User: Which surface does this nanobody cover on its target, the head-to-tail stopper protein from a bacterial source?

Target sequence: MTAVGMAMDVLFADPNIASDGLYIPSGEDAVPVRLIARRPDEIIGFGETRVLSETTLFDVRVSEVPEPRPGDRVTFNGSSYVVQGEPERKDPDRSVWTLDVRPA

Starting nanobody: EVQLVESGGGVVQPGGSLRLSCAASGFTFSTKMMSWVRQAPGKGPEWVSSIFLKTGKILYADSVKGRFTISRDNSKNTLYLQMNSLRPEDTALYYCARDLRILFGDDSPYSSQGTLVTVSS

Co-folded model of the target and the binder:
Amino acid sequence: MTAVGMAMDVLFADPNIASDGLYIPSGEDAVPVRLIARRPDEIIGFGETRVLSETTLFDVRVSEVPEPRPGDRVTFNGSSYVVQGEPERKDPDRSVWTLDVRPA
Amino acid sequence: EVQLVESGGGVVQPGGSLRLSCAASGFTFSTKMMSWVRQAPGKGPEWVSSIFLKTGKILYADSVKGRFTISRDNSKNTLYLQMNSLRPEDTALYYCARDLRILFGDDSPYSSQGTLVTVSS
Repeated sequence: MTAVGMAMDVLFADPNIASDGLYIPSGEDAVPVRLIARRPDEIIGFGETRVLSETTLFDVRVSEVPEPRPGDRVTFNGSSYVVQGEPERKDPDRSVWTLDVRPA
Repeated sequence: EVQLVESGGGVVQPGGSLRLSCAASGFTFSTKMMSWVRQAPGKGPEWVSSIFLKTGKILYADSVKGRFTISRDNSKNTLYLQMNSLRPEDTALYYCARDLRILFGDDSPYSSQGTLVTVSS
């Protein structure tokens, strides 16, 4: 386990950073997961206008969801979401999926 | 035939408590998960809590964490939701669910009438 991997596990365990949710693969039973919800960085338009994205990003560990796919469903804090687009792994160890979700 | 029958709803004051029950019949209670879902007037269905029956893992929506407790009695095939410190925003029709299709607008073969909880002063 790398130092980056240890730091990720600490983040997902922290109740102030991560929350419980359900990941629902298409056609499969729901599984419990730890989710970090975040908005993407603001996209600064030309000059003075900031675009506030309606897209929510969820981070989930590969160990909890090995093969997320577009169309899979997520519940978080009582709300329901659908994975859109291809999930990405951007951390150095490729141990965390970033899911781009829309409200269901 | 599969049946889920909710009971225990009613009208309470803010800060009050209620205990909901869901009696299950017609299937093996060894499912992977049972859930409580609620629907407030004019809103879509909202996930409240789940229990994974084999492992005992329990999850809550943040809005109810610390106030609601999910549990079950395997000998009676019954799921419970103890609701404490109730708030007006908890007013809703509460359902127990074996699958989560209702959260996504899909039909569920295990739909029930639910039990109404009204929290008002």

Expert: It covers several strands and their neighbouring loops, where the target's hydrophobic Leu22, Ile24 and Pro32 lie among the charged Asp20, Asp29 and Arg73. Numbering runs sequentially along each chain, not by an antibody scheme. All structures and changes in binding here are predictions, not measurements.

User: What happens with isoleucine in place of both Met33 and Leu103 in the binder?

Expert: This candidate comes out far behind in the prediction. Met33 rests against target Leu22 and Ala30, while Leu103 only grazes target Thr75 and Ser80. The mutant has no reliable bound arrangement, and neither mutation can be blamed alone.

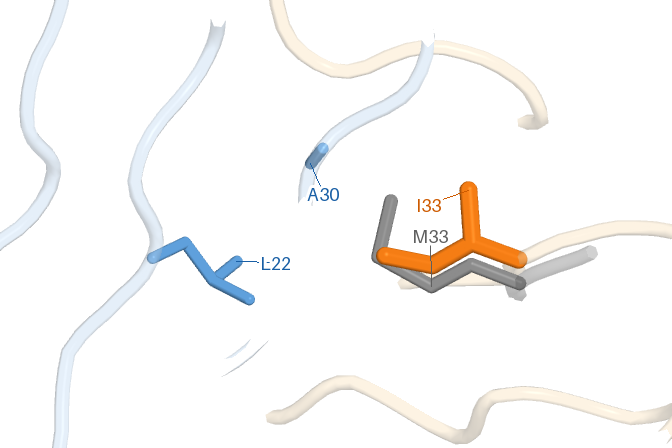
Isoleucine in place of Met33 near target Leu22 and Ala30, with the old side chain gray, the new one orange and target residues blue. The close-ups each come from a single predicted structure, whose polar contacts are dashed; the text goes by what most predictions agree on, which may be fewer bonds.

User: And tryptophan in place of Phe52, with phenylalanine in place of Leu100?

Expert: The predicted effect is strongly negative. Phe52 lies against target Leu22, Ala30, Val31 and Pro32, and Leu100 meets target Ile24. Both replacements are larger, so crowding is plausible, but their placement is uncertain.

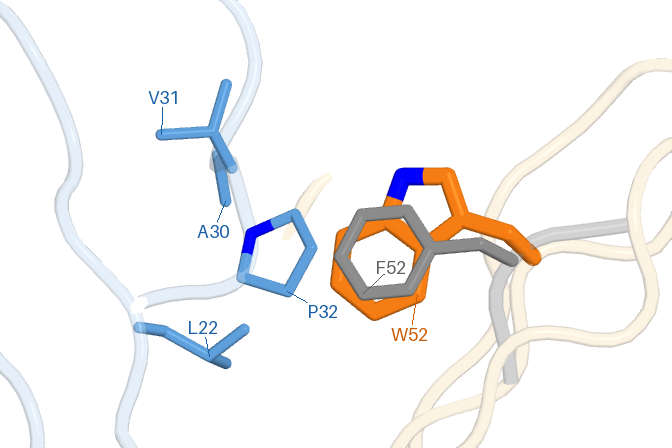
Tryptophan in place of Phe52, overlaid on the earlier pose beside target Leu22, Ala30, Val31 and Pro32.

User: What about tyrosine in place of Asp106?

Expert: That is a much poorer predicted binder. Asp106 forms a salt bridge with target Arg73, which neutral tyrosine cannot do. The lost charge or added bulk may explain why no convincing complex emerges.

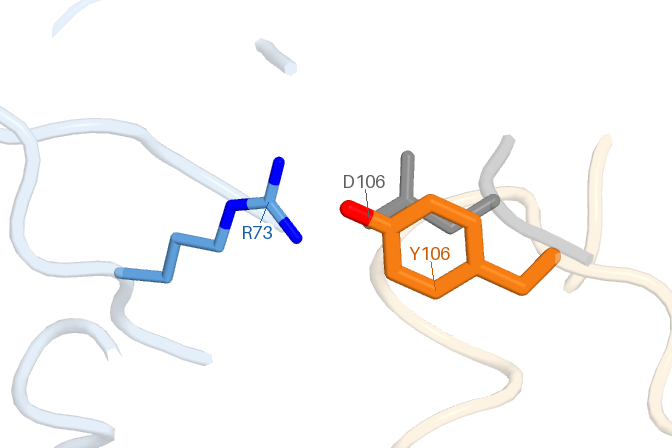
Tyrosine in place of Asp106, overlaid on the earlier pose beside target Arg73.

User: How does alanine in place of Met33 fare?

Expert: It falls far behind in the prediction, with no dependable fit to the target. Methionine's long, flexible side chain reaches target Leu22 and Ala30, and a lone methyl group probably leaves that hydrophobic surface uncovered.

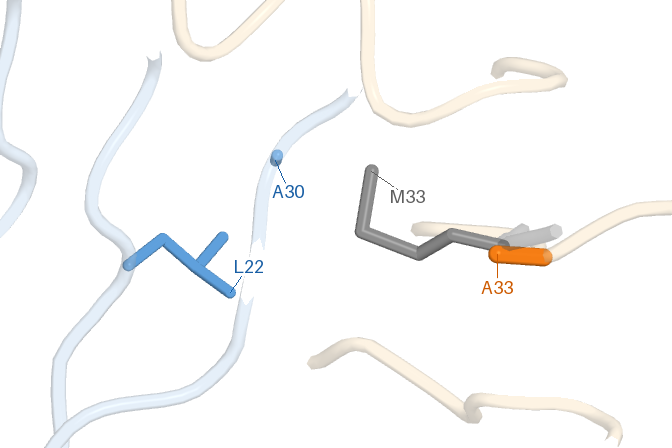
Alanine in place of Met33, overlaid on the earlier pose beside target Leu22 and Ala30.

User: And histidine in place of Leu103?

Expert: The predicted effect is negative and large. Leu103 only brushes target Thr75 and Ser80, yet with this polar ring the binder cannot be placed reliably. Such light contacts do not explain the drop.

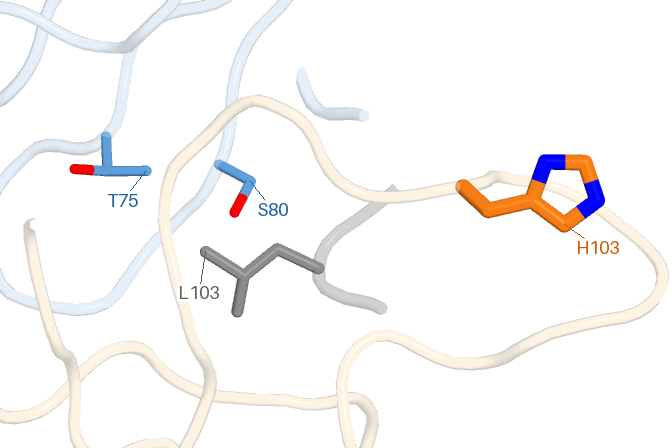
Histidine in place of Leu103, overlaid on the earlier pose beside target Thr75 and Ser80.

User: What of methionine in place of Leu100, plus glycine in place of Leu103?

Expert: The pair makes a far poorer predicted binder, with no trustworthy pose. Methionine changes the side chain facing target Ile24, and glycine may loosen the binder's loop near target Ser80, but their effects cannot be separated.

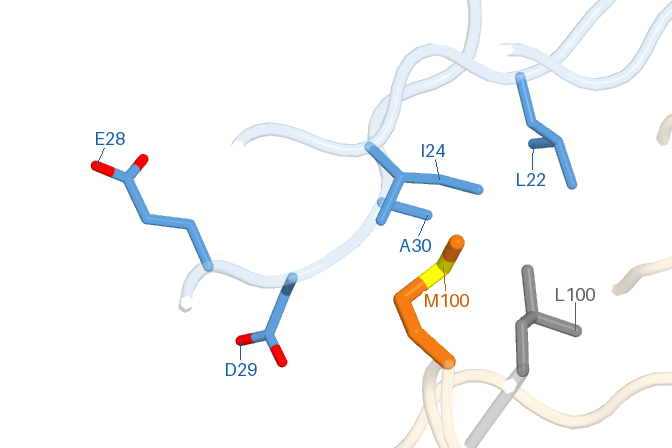
Methionine in place of Leu100, overlaid on the earlier pose near target Leu22, Ile24 and Ala30.

User: And isoleucine in place of Leu100?

Expert: It comes out ahead in the prediction and becomes the working design. Leucine contacts target Ile24, whereas isoleucine, which branches closer to the backbone, also meets target Leu22. Elsewhere, binder Trp47 gains contact with target Asp20, and backbone hydrogen bonds link binder Tyr60 to target Asp20 and binder Leu103 to target Ser80. Binder Lys32 loses its salt bridge to target Asp29. The gain may reflect this wider settling of the interface.

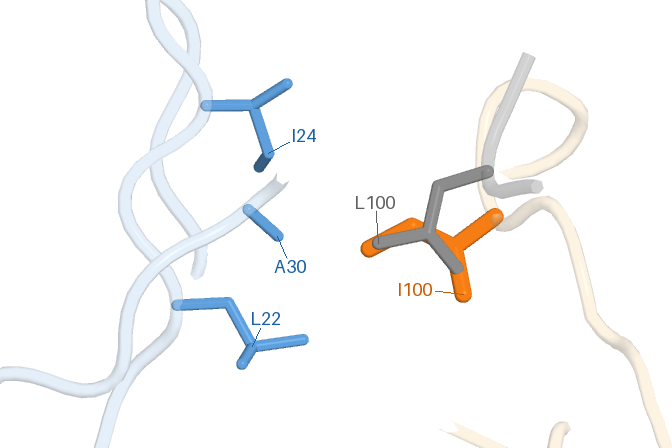
Isoleucine in place of Leu100, beside target Leu22, Ile24 and Ala30.

User: With Ile100 kept, what does leucine in place of Phe52 do?

Expert: Its predicted effect is sharply negative, and the binding mode becomes uncertain. Leucine is still hydrophobic, but probably cannot match the flat ring's coverage of target Leu22, Ala30, Val31 and Pro32.

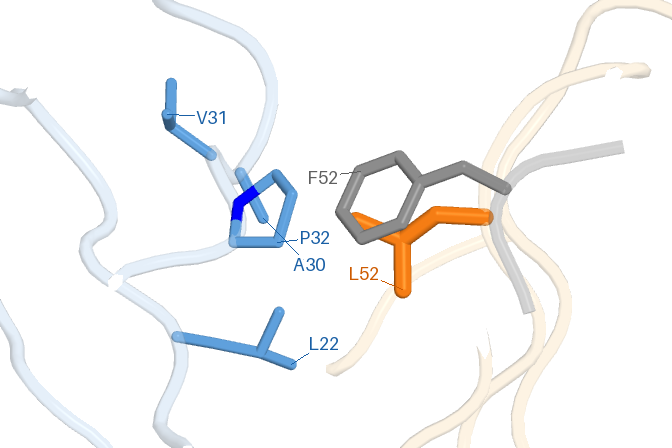
Leucine in place of Phe52, beside target Leu22, Ala30, Val31 and Pro32.

User: How about histidine in place of Leu59 and tyrosine in place of Phe104?

Expert: This candidate lands far behind the working design in the prediction. Leu59 touches target Asp20, Leu22 and Pro32, while binder Phe104 nestles among target Ile24, Arg73, Ser80 and Ala104. Both mutations bring polar groups into packed sites, a possible cost, though no reliable complex shows their contacts.

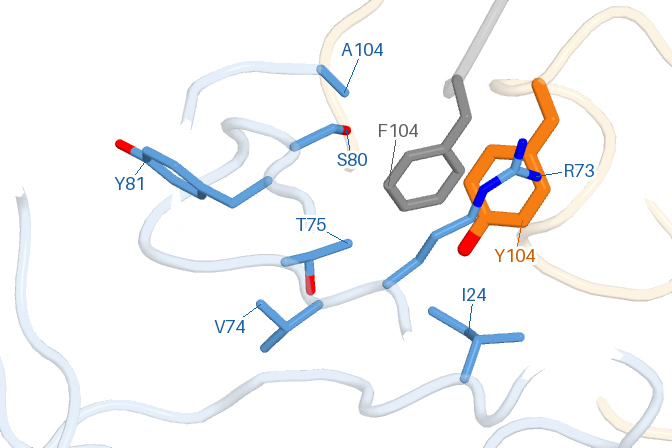
Tyrosine in place of Phe104, overlaid on the earlier pose near target Ile24, Arg73, Ser80 and Ala104.

User: And isoleucine in place of Ser50?

Expert: That gives a much poorer predicted binder, without a settled pose. The small serine sits against target Leu22 in the working design, so a bulky, branched side chain may lack room despite its hydrophobic neighbour.

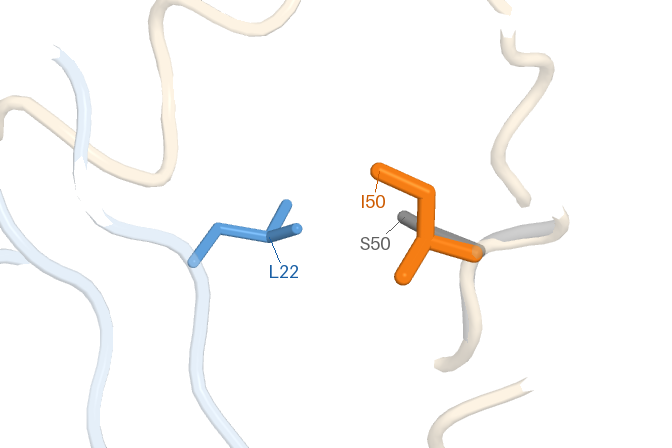
Isoleucine in place of Ser50, overlaid on the earlier pose beside target Leu22.

User: What about phenylalanine in place of Met33, with leucine in place of Ile100?

Expert: Together they fall well behind in the prediction, and the new contacts cannot be assigned. Leucine undoes the earlier favourable mutation beside target Ile24. A rigid ring may also suit target Leu22 and Ala30 less than methionine does, but its share is unknown.

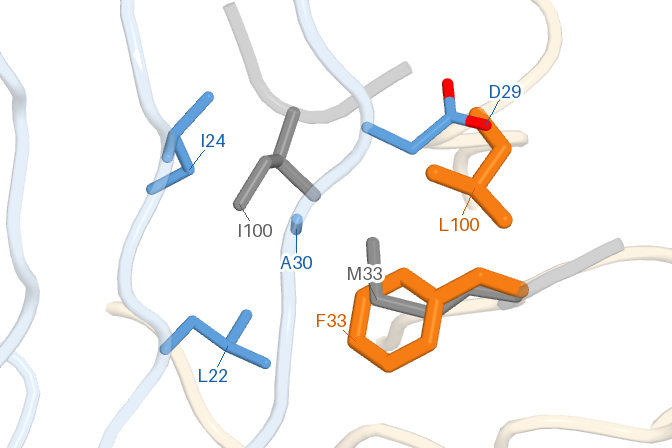
Phenylalanine in place of Met33 and leucine in place of Ile100, overlaid on the earlier pose near target Leu22, Ile24, Asp29 and Ala30.

User: And proline in place of Ile100?

Expert: The prediction is about level, so Ile100 stays. Proline keeps the contact with target Ile24, while both this position and binder Leu59 lose touch with target Leu22. That suggests reaching Leu22 is not by itself the reason for isoleucine's advantage over leucine.

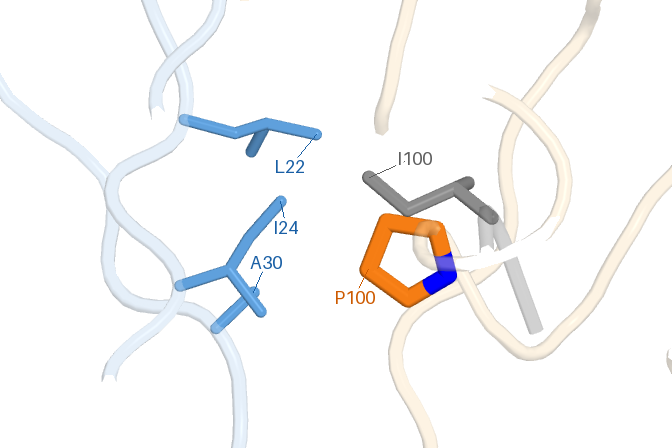
Proline in place of Ile100, beside target Leu22, Ile24 and Ala30.

User: What comes of aspartate in place of Leu59 and alanine in place of Leu103?

Expert: The predicted effect is heavily negative, with no clear bound arrangement. Aspartate would put a negative charge beside target Asp20 and remove hydrophobic cover from target Leu22 and Pro32. Alanine could in principle keep Leu103's backbone hydrogen bond to target Ser80, but either mutation may contribute.

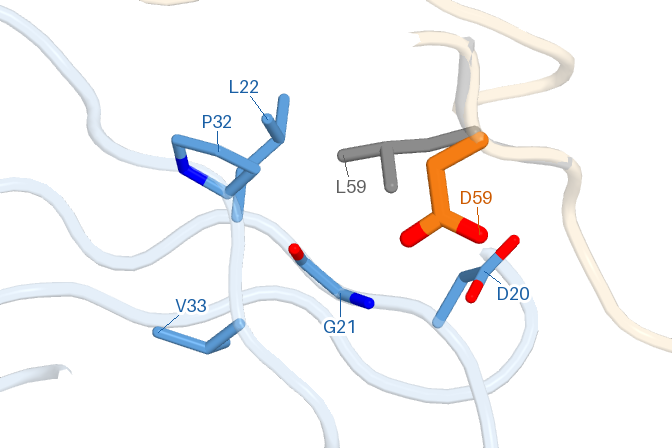
Aspartate in place of Leu59, overlaid on the earlier pose near target Asp20, Leu22 and Pro32.

User: And methionine in place of Phe52, with tryptophan in place of Leu103?

Expert: This is a far poorer predicted binder, and its position on the target is unresolved. It removes the ring lying against target Leu22 and Pro32 and adds a large one near target Ser80. Either could disturb the fit.

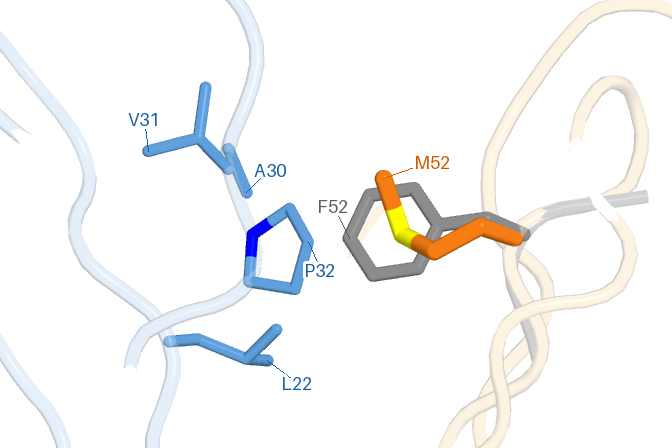
Methionine in place of Phe52, overlaid on the earlier pose beside target Leu22, Ala30, Val31 and Pro32.

User: How about valine in place of Ile100 and glutamate in place of Asp106?

Expert: The predicted effect is positive, and both mutations enter the working design. Valine, branched like isoleucine, still contacts target Leu22 and Ile24, and the longer glutamate retains the salt bridge to target Arg73. The unchanged partners do not explain the gain, and neither mutation earns the credit alone.

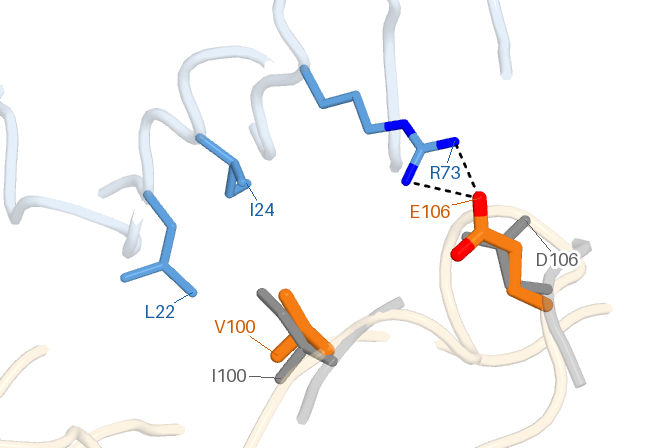
Valine in place of Ile100 and glutamate in place of Asp106, beside target Leu22, Ile24 and Arg73.

User: What about phenylalanine in place of Lys57, with glutamate in place of Phe104?

Expert: The candidate comes out far behind in the prediction, lacking a credible pose. Lys57 leans on target Pro32, and Phe104 fills the site around target Ile24 and Arg73. Glutamate might pair with that arginine but gives up the ring's broad packing, a plausible cost that this pair does not isolate.

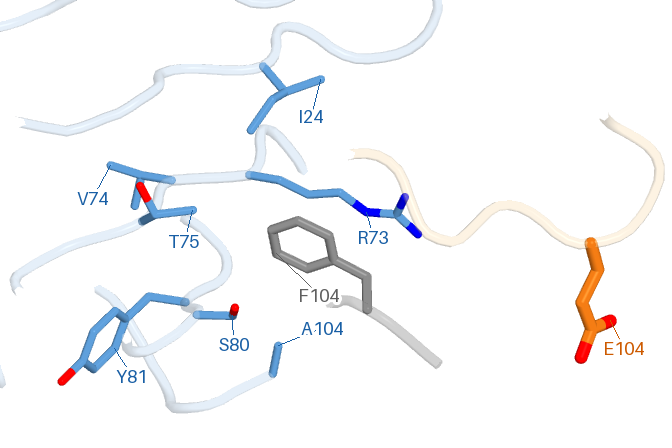
Glutamate in place of Phe104, overlaid on the earlier pose near target Ile24, Arg73, Ser80 and Ala104.

User: And valine in place of Ser50?

Expert: It is a much poorer predicted binder. Serine now only skims target Leu22, as does valine. However, binder Met33 loses contact with that leucine, and binder Trp47 with target Asp20 and Gly21. As with isoleucine here, the added bulk may disturb the surrounding fit.

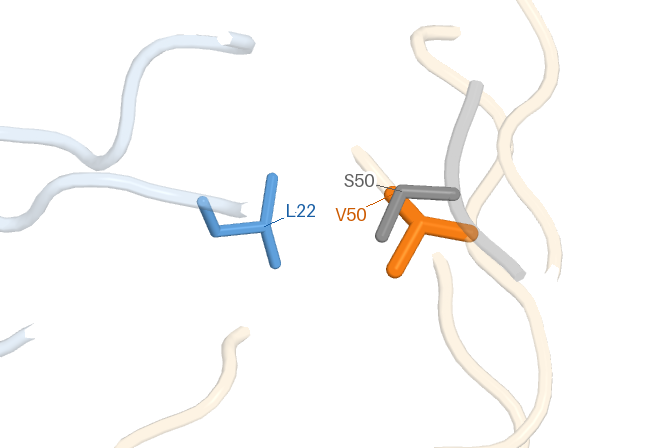
Valine in place of Ser50, beside target Leu22.

User: Which candidate is best overall?

Expert: The one with valine in place of the starting Leu100 and glutamate in place of Asp106. It comes out far ahead of the start in the prediction, with moderate confidence in its modelled interface.

Its sequence: EVQLVESGGGVVQPGGSLRLSCAASGFTFSTKMMSWVRQAPGKGPEWVSSIFLKTGKILYADSVKGRFTISRDNSKNTLYLQMNSLRPEDTALYYCARDVRILFGEDSPYSSQGTLVTVSS

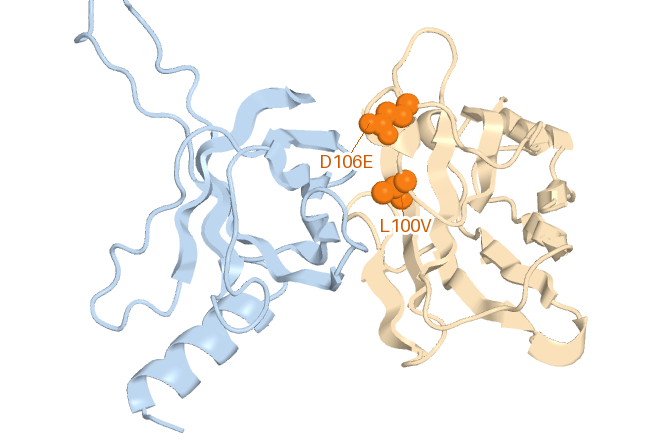
The whole final complex, with the target pale blue, the binder pale orange and binder Val100 and Glu106 as orange spheres.

User: So what does this target want from a binder?

Expert: The predictions favour closely fitted hydrophobic cover over target Leu22, Ile24 and Pro32. On the binder, that means flexible Met33, aromatic Phe52 and Phe104, aliphatic Leu59, and valine or isoleucine at 100, where proline is also tolerated. The evidence for Leu59, Val100 and Phe104 comes from contacts and paired mutations only. The predictions also favour a small serine at 50, leucine at 103 and an acidic residue at 106 facing target Arg73.

Around this core, binder Trp47 hydrogen-bonds through its backbone to target Gly78, and binder Asp62 bonds to target Ser19 and Asn77. Binder Lys32 and Lys65 pair with target Asp29 and Asp20 respectively. No candidate varies these positions.

The predictions argue against adding bulk at 50, trimming 33 to alanine, replacing the phenylalanine at 52, putting histidine at 103 or giving up the acid at 106.